The target is the UPF0102 protein DCZ12_08750 from a Gammaproteobacteria bacterium, possibly one domain of it: MLKAKTTTIGKQAEKVALHYLTQQGLTLESQNFHSRWGEIDLIMRDHNATLIFVEVRSRKKSRYGNAASSVNITKQQKLIKTALVYLQKFKSPPNTRFDVIAIDHHTGDDLNAHIQWIQNAFESQG

The starting design is a 68-residue minibinder: QSLSEEEQRQYRLIMKLGARLARLYKEGGSDEEIAATYKALLERLMDVGISPAEAEDFLRDVVAAIQQ

The site centres on a target helix that presents the hydrophobic I80, A83, L84 and L87 among the polar Q76, Q77, K81 and Q88. Target loops add R36 and W37, F90 and P93, and F122 and E123. The binder has three helices. Its first lays Y11, I14 and M15 against target I80, its second offers a backbone hydrogen bond from V48 to target Q77, and its third brings E54, D57, F58 and D61 up to target W37.

All structures and outcomes described here are model predictions, and none comes from an experiment. Each variant makes one edit to the incumbent, the best design so far, and is compared with it. Edits always refer to binder residues.

## Variant 1: E27N

E27N is predicted to be harmless, with no advantage that would displace the starting design. Position 27 lies in the binder's first helix, where neither glutamate nor asparagine keeps a contact with the target. Binder M15 picks up a contact with target T96, but neither this nor the lost charge makes an evident difference.

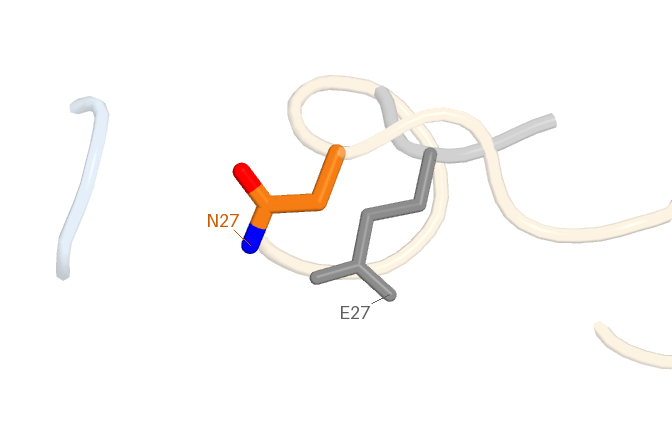
E27N has no target residue near enough to draw; close-ups show the old side chain in gray, the new one in orange and any target residues in blue. Each close-up shows one of several predicted models, with close polar atoms joined by dashes; the text counts only contacts that most of the models share.

## Variant 2: K26T

With K26T, the design is expected to be a weaker binder, so lysine stays. From the first helix, K26 donates hydrogen bonds to the backbone of target Q88 and F90, whereas threonine makes no lasting contact. Threonine can also donate a hydrogen bond, but it is probably too short to reach those carbonyls.

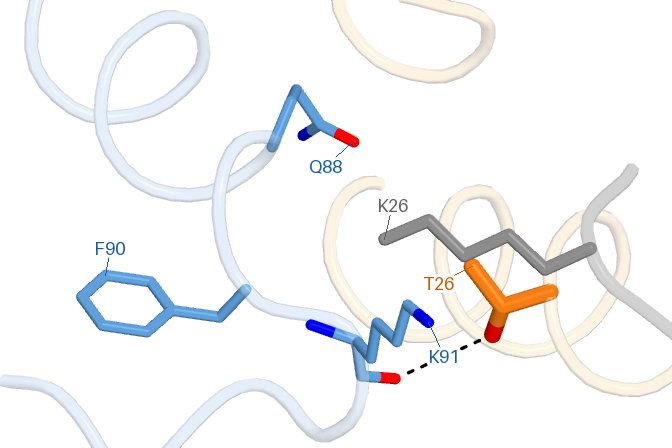
K26T is shown with target Q88, F90 and K91.

## Variant 3: Q1M

Q1M is predicted to be neutral and is not kept. The glutamine at the binder's N-terminus has no settled partner, and methionine only grazes target A121. So light a touch from a chain end probably buries too little hydrophobic surface to matter.

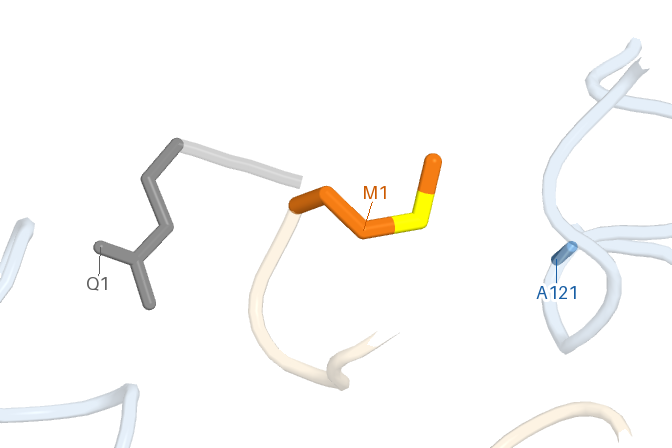
Q1M appears beside target A121, with the old binder laid onto the new pose.

## Variant 4: D57E

Lengthening an acid in the third helix, D57E, is predicted to be harmless, and the incumbent stands. Aspartate forms a salt bridge with target R36 and rests against target W37. Glutamate does the same and also packs against R36. Elsewhere, binder M15 gains target T96 while binder A65 loses target Q88. The site seems to accept an extra methylene with the charge pair preserved.

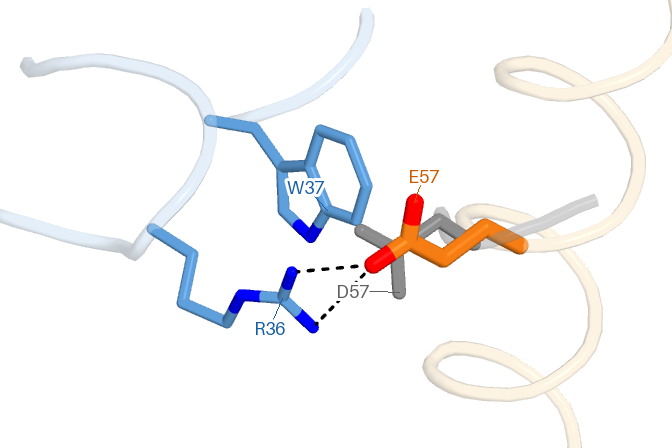
D57E is shown with target R36 and W37.

## Variant 5: F58Y

F58Y is predicted to be harmful and is dropped. F58, in the third helix, sits against target W37, K81 and L84. Tyrosine keeps these partners and adds a hydrogen bond to the K81 backbone. Farther away, binder L3 and Y11 leave target F122, with L3 gaining target I73 and Y11 a hydrogen bond to target Q77. Making room for the hydroxyl may disturb the wider fit by more than the new bonds repay.

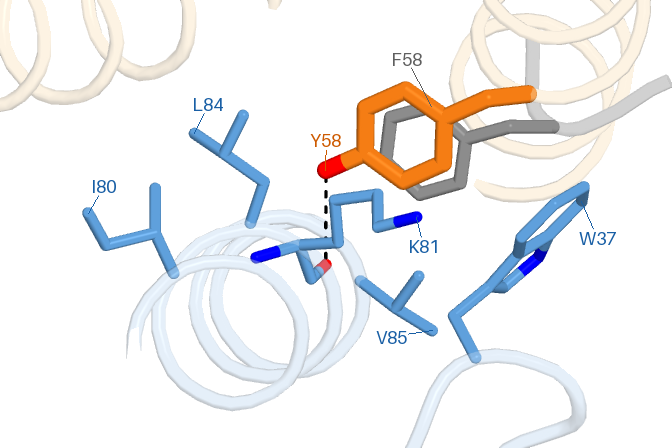
F58Y sits among target W37, I80, K81, L84 and V85.

## Variant 6: F58Q

The F58Q variant is expected to be a weaker binder, and phenylalanine is retained. The complex cannot be placed reliably, so there are no glutamine contacts to interpret. A flexible polar amide is plausibly a poor substitute for a ring that lies against target W37, L84 and K81, whose side chain is hydrocarbon for most of its length.

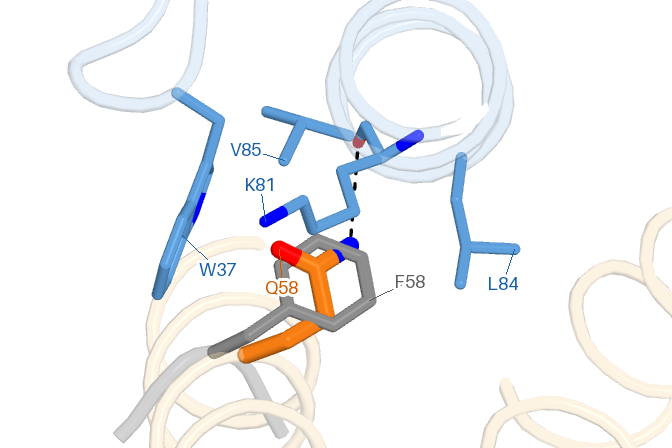
F58Q is drawn with target W37, K81, L84 and V85.

## Variant 7: Q1I

Q1I is predicted to make no real difference, leaving the incumbent in place. Isoleucine, like glutamine, finds no stable hold on the target, although binder M15 gains target T96. Together with Q1M, this suggests that a hydrophobic first residue has little to offer.

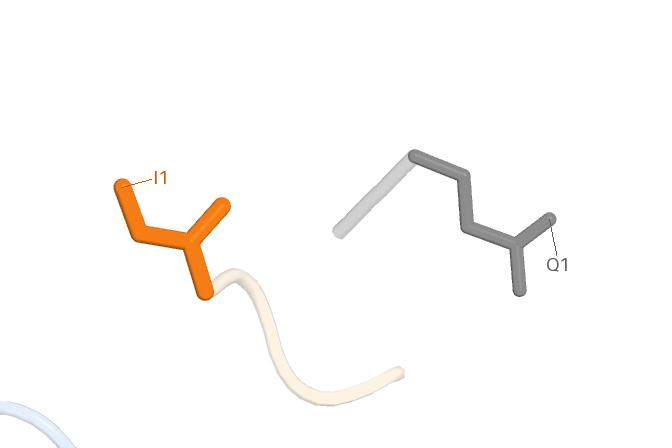
Q1I is shown with the old binder laid onto the new pose and no target residue close enough to draw.

## Variant 8: Q8K

Q8K is predicted to be helpful, and this variant becomes the incumbent. Q8, early in the first helix, lies against target F122 and E123, while lysine keeps only F122. The contacts therefore do not explain the gain. A positive charge near the acidic E123 could be favorable, but no salt bridge from K8 is seen. K8 is carried forward.

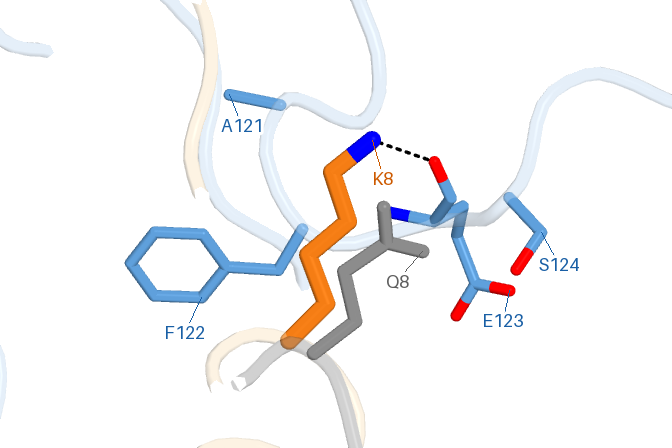
Q8K is shown with target A121, F122, E123 and S124.

## Variant 9: S4A

Made on the new incumbent, S4A is predicted to be harmful and is set aside. Neither serine nor alanine holds a target contact from this loop before the first helix. Yet binder L3 loses its packing against target F122, and binder R12 loses the hydrogen bond it makes to the F122 backbone in the incumbent. Serine often caps the start of a helix, so its hydroxyl may help position this segment.

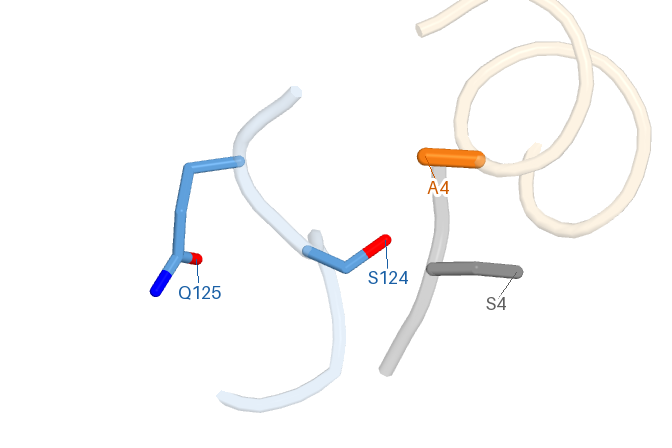
S4A appears with target S124 and Q125.

## Variant 10: D57A

D57A is expected to give a much weaker binder, so aspartate stays. Alanine gives up the salt bridge to target R36 and the packing against target W37, and binder Y11 also loses target Q76. Since glutamate is tolerated here, the likely requirement is a carboxylate that can reach the arginine.

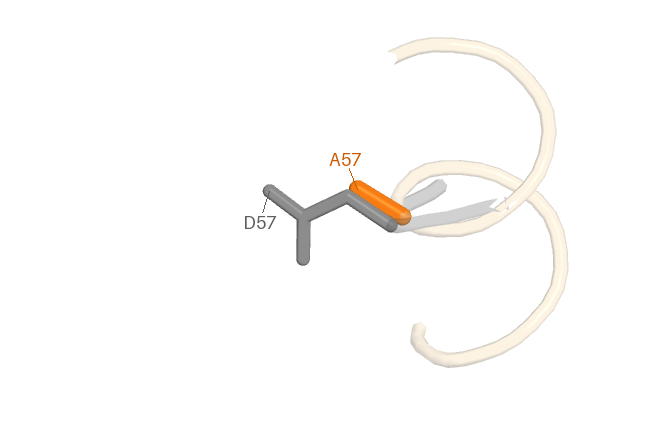
D57A is drawn with the old binder laid onto the new pose and no target residue near enough to include.

## Variant 11: R12H

R12H is predicted to be harmful and is not adopted. In the incumbent, this first-helix arginine hydrogen bonds to the backbone of target F122 and lies along target E123, its salt-bridge partner in the starting design. Histidine has no persistent contact. Shorter and mostly uncharged at neutral pH, it probably lacks both the reach and the charge that suit this loop.

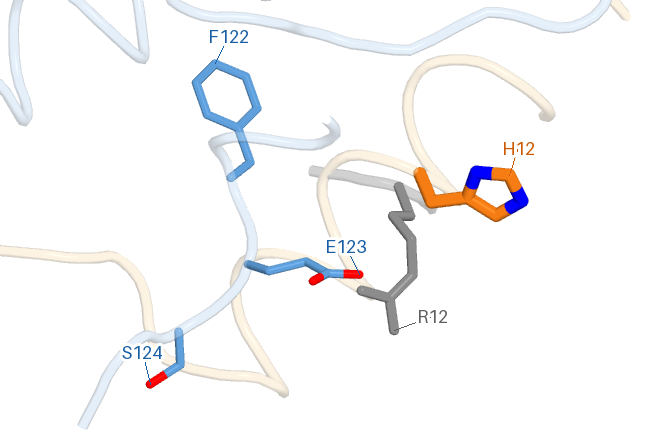
R12H is shown with target F122, E123 and S124.

## Variant 12: F58A

A much weaker binder is expected from F58A, and the incumbent holds. Alanine still touches target W37 and K81 but no longer reaches target L84, which binder I14 and V62 now contact. Binder D61 shifts its packing from target W37 to R36, and binder D57 loses its salt bridge to R36. The ring appears both to fill space and to support the arrangement around it. Tyrosine and glutamine may cost less because they retain more bulk.

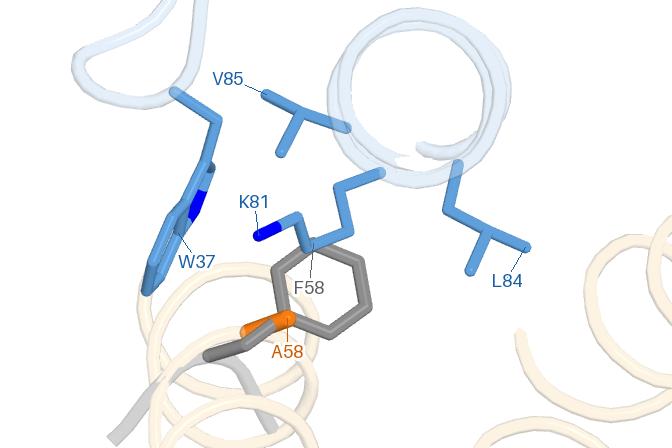
F58A sits among target W37, K81, L84 and V85.

## Variant 13: M15Q

M15Q is predicted to be very harmful and is discarded. In the incumbent, M15 extends from the first helix into a hydrophobic patch formed by target I80, A83, L84 and F98. The variant yields no trustworthy binding geometry, so any explanation rests on the old contacts. Glutamine is close to methionine in size, which points to the cost of burying a polar amide.

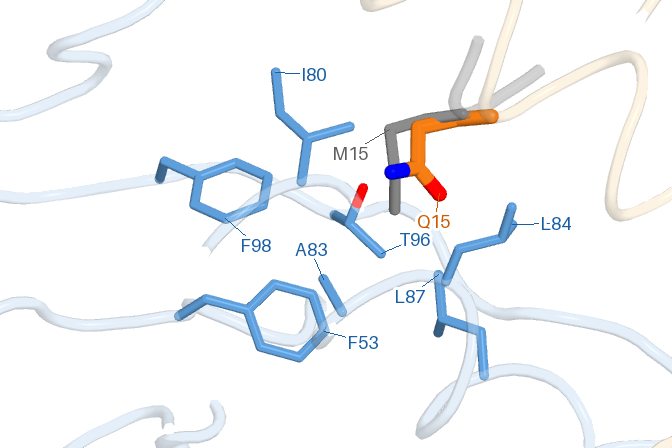
M15Q is shown with target F53, I80, A83, L84, L87, T96 and F98.

## Variant 14: E5W

The E5W variant is expected to be a weaker binder and is not kept. Near the start of the first helix, E5 hydrogen bonds to target S124. Tryptophan also bonds to S124 and adds packing against it, but binder R12 loses its hydrogen bond to the target F122 backbone. The bulky ring may unsettle a neighboring interaction worth more than the one it adds.

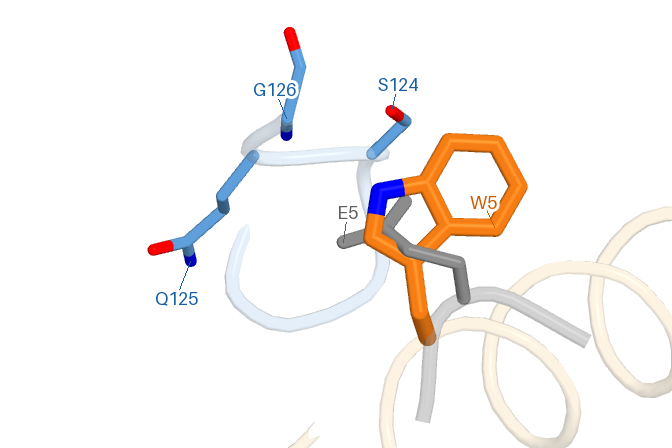
E5W appears with target S124, Q125 and G126.

## Variant 15: D57S

D57S is predicted to be strongly harmful, and the incumbent is unchanged. Serine only brushes target R36 and W37, where aspartate pairs with the arginine and packs against the tryptophan. Polarity alone does not seem sufficient: of glutamate, alanine and serine, only the one that keeps the negative charge is tolerated.

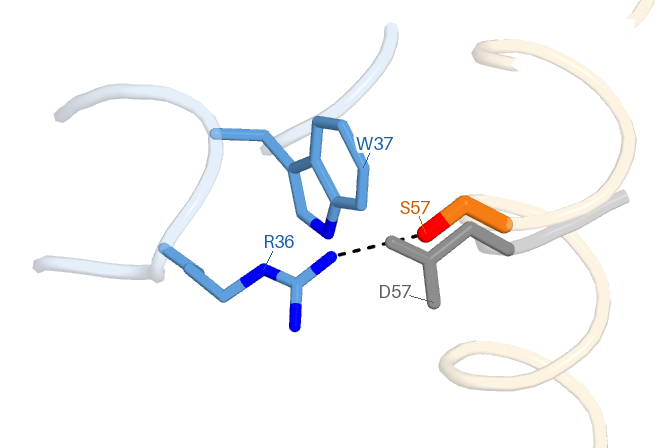
D57S is drawn with target R36 and W37.

## Variant 16: E54K

The charge reversal E54K is expected to make a far weaker binder and is rejected. E54, in the third helix, forms a salt bridge with target K81 and leans on target W37. Lysine holds neither, plausibly because K81 repels it. The binder shifts on the target, bringing its F58 onto target I80 and its A65 onto W37. Meanwhile binder Y11 loses target Q76, and binder R12 and K26 lose their hydrogen bonds to the backbone of target F122 and F90, respectively.

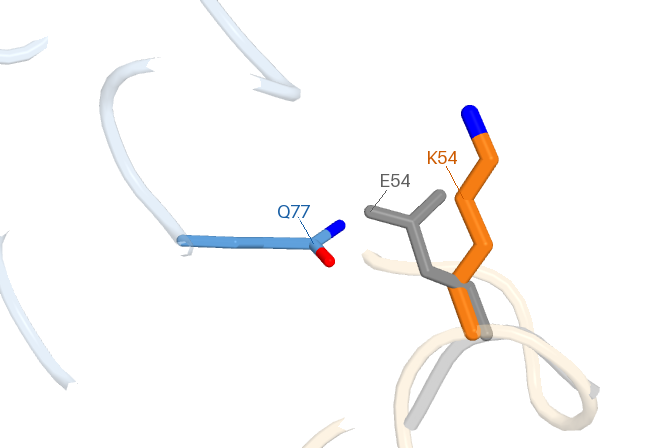
E54K appears with target Q77, with the old binder laid onto the new pose.

## Variant 17: E54M

E54M is predicted to be very harmful, so glutamate remains. The modelled pose is too uncertain to assign contacts. Methionine could in principle pack against target W37, but it cannot form a salt bridge with target K81. Read alongside E54K, this suggests that losing the acid is costly even without added repulsion.

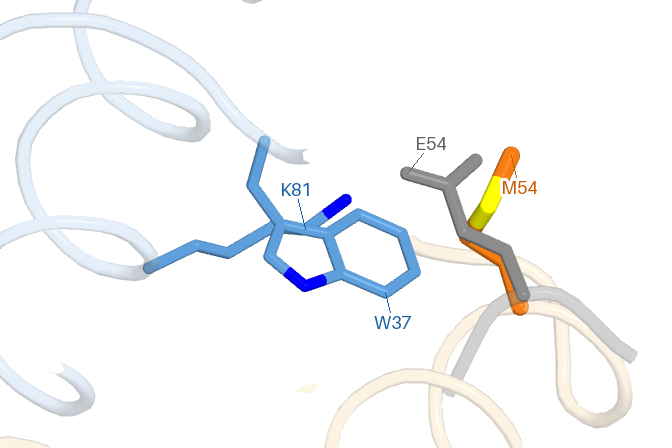
E54M is shown with target W37 and K81.

## Variant 18: A22L

With A22L, the design is expected to be a stronger binder and becomes the incumbent, carrying both K8 and L22. Alanine in this part of the first helix hardly reaches target Q88, whereas leucine settles against target L87, Q88 and P93. Binder K26 also gains packing against target F90, while binder I66 loses Q88. The larger hydrophobic side chain probably fills space that alanine leaves open.

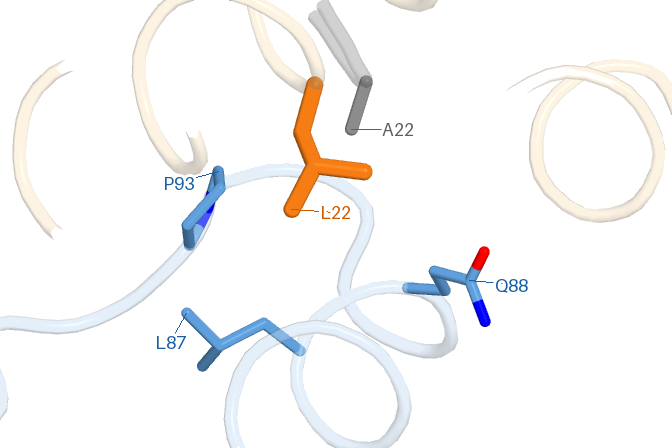
A22L is drawn with target L87, Q88 and P93.

## Variant 19: S4A

Repeated with L22 in place, S4A is predicted to be very harmful, and serine is kept. Again neither residue has a steady target partner. Binder L3 comes away from target F122, and binder R12 loses its packing on F122 as well as its hydrogen bond to that backbone. The recurring pattern supports an indirect, structural role for S4, though it does not establish why the penalty is larger this time.

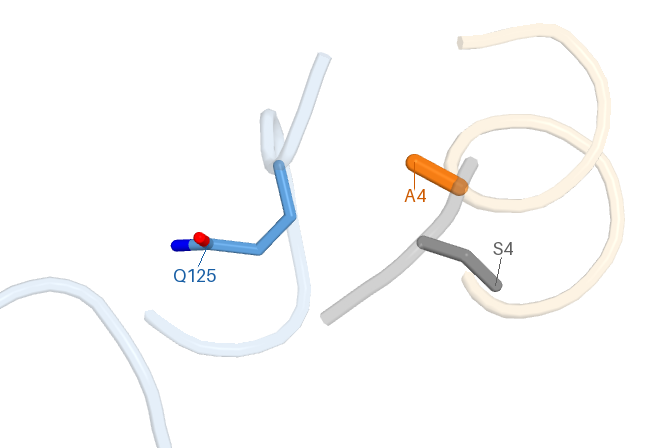
S4A is shown with target Q125.

## The final design

The best design overall is variant 18, which combines Q8K and A22L: QSLSEEEKRQYRLIMKLGARLLRLYKEGGSDEEIAATYKALLERLMDVGISPAEAEDFLRDVVAAIQQ

It is expected to be a much stronger binder than the starting design, and its interface is predicted with confidence.

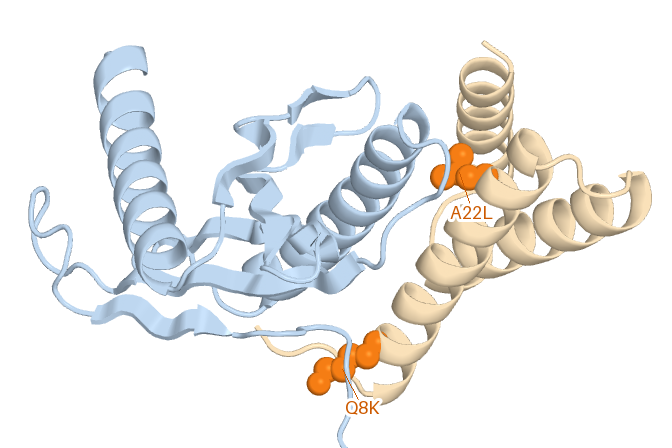
The whole final complex has the target in pale blue and the binder in pale orange, with side chains that differ from the start as orange spheres.

## What this target wants from a binder

The predictions favor a hydrophobic centre laid along the target helix. On the binder, that means methionine at 15 against target I80, A83, L84 and F98, leucine at 22 against target L87, Q88 and P93, and phenylalanine at 58 against target W37, K81 and L84. Beside this centre they favor acids: glutamate at binder position 54 for target K81, and aspartate or glutamate at 57 for target R36.

Toward the edges, long basic side chains fare best among those tried. Binder K26 reaches the backbone of target Q88 and F90, while binder K8 and R12 meet target F122. Serine is preferred at binder position 4, apparently to support the contacts with F122. Binder positions 1 and 27 accept the edits tried without benefit.

The predictions argue against removing the negative charge at binder positions 54 or 57, putting a polar amide at 15 or 58, and shortening the side chains at 12, 26 or 58. They also disfavor tyrosine at 58 and tryptophan at 5, each of which adds a local interaction while the binder loses part of its hold on target F122.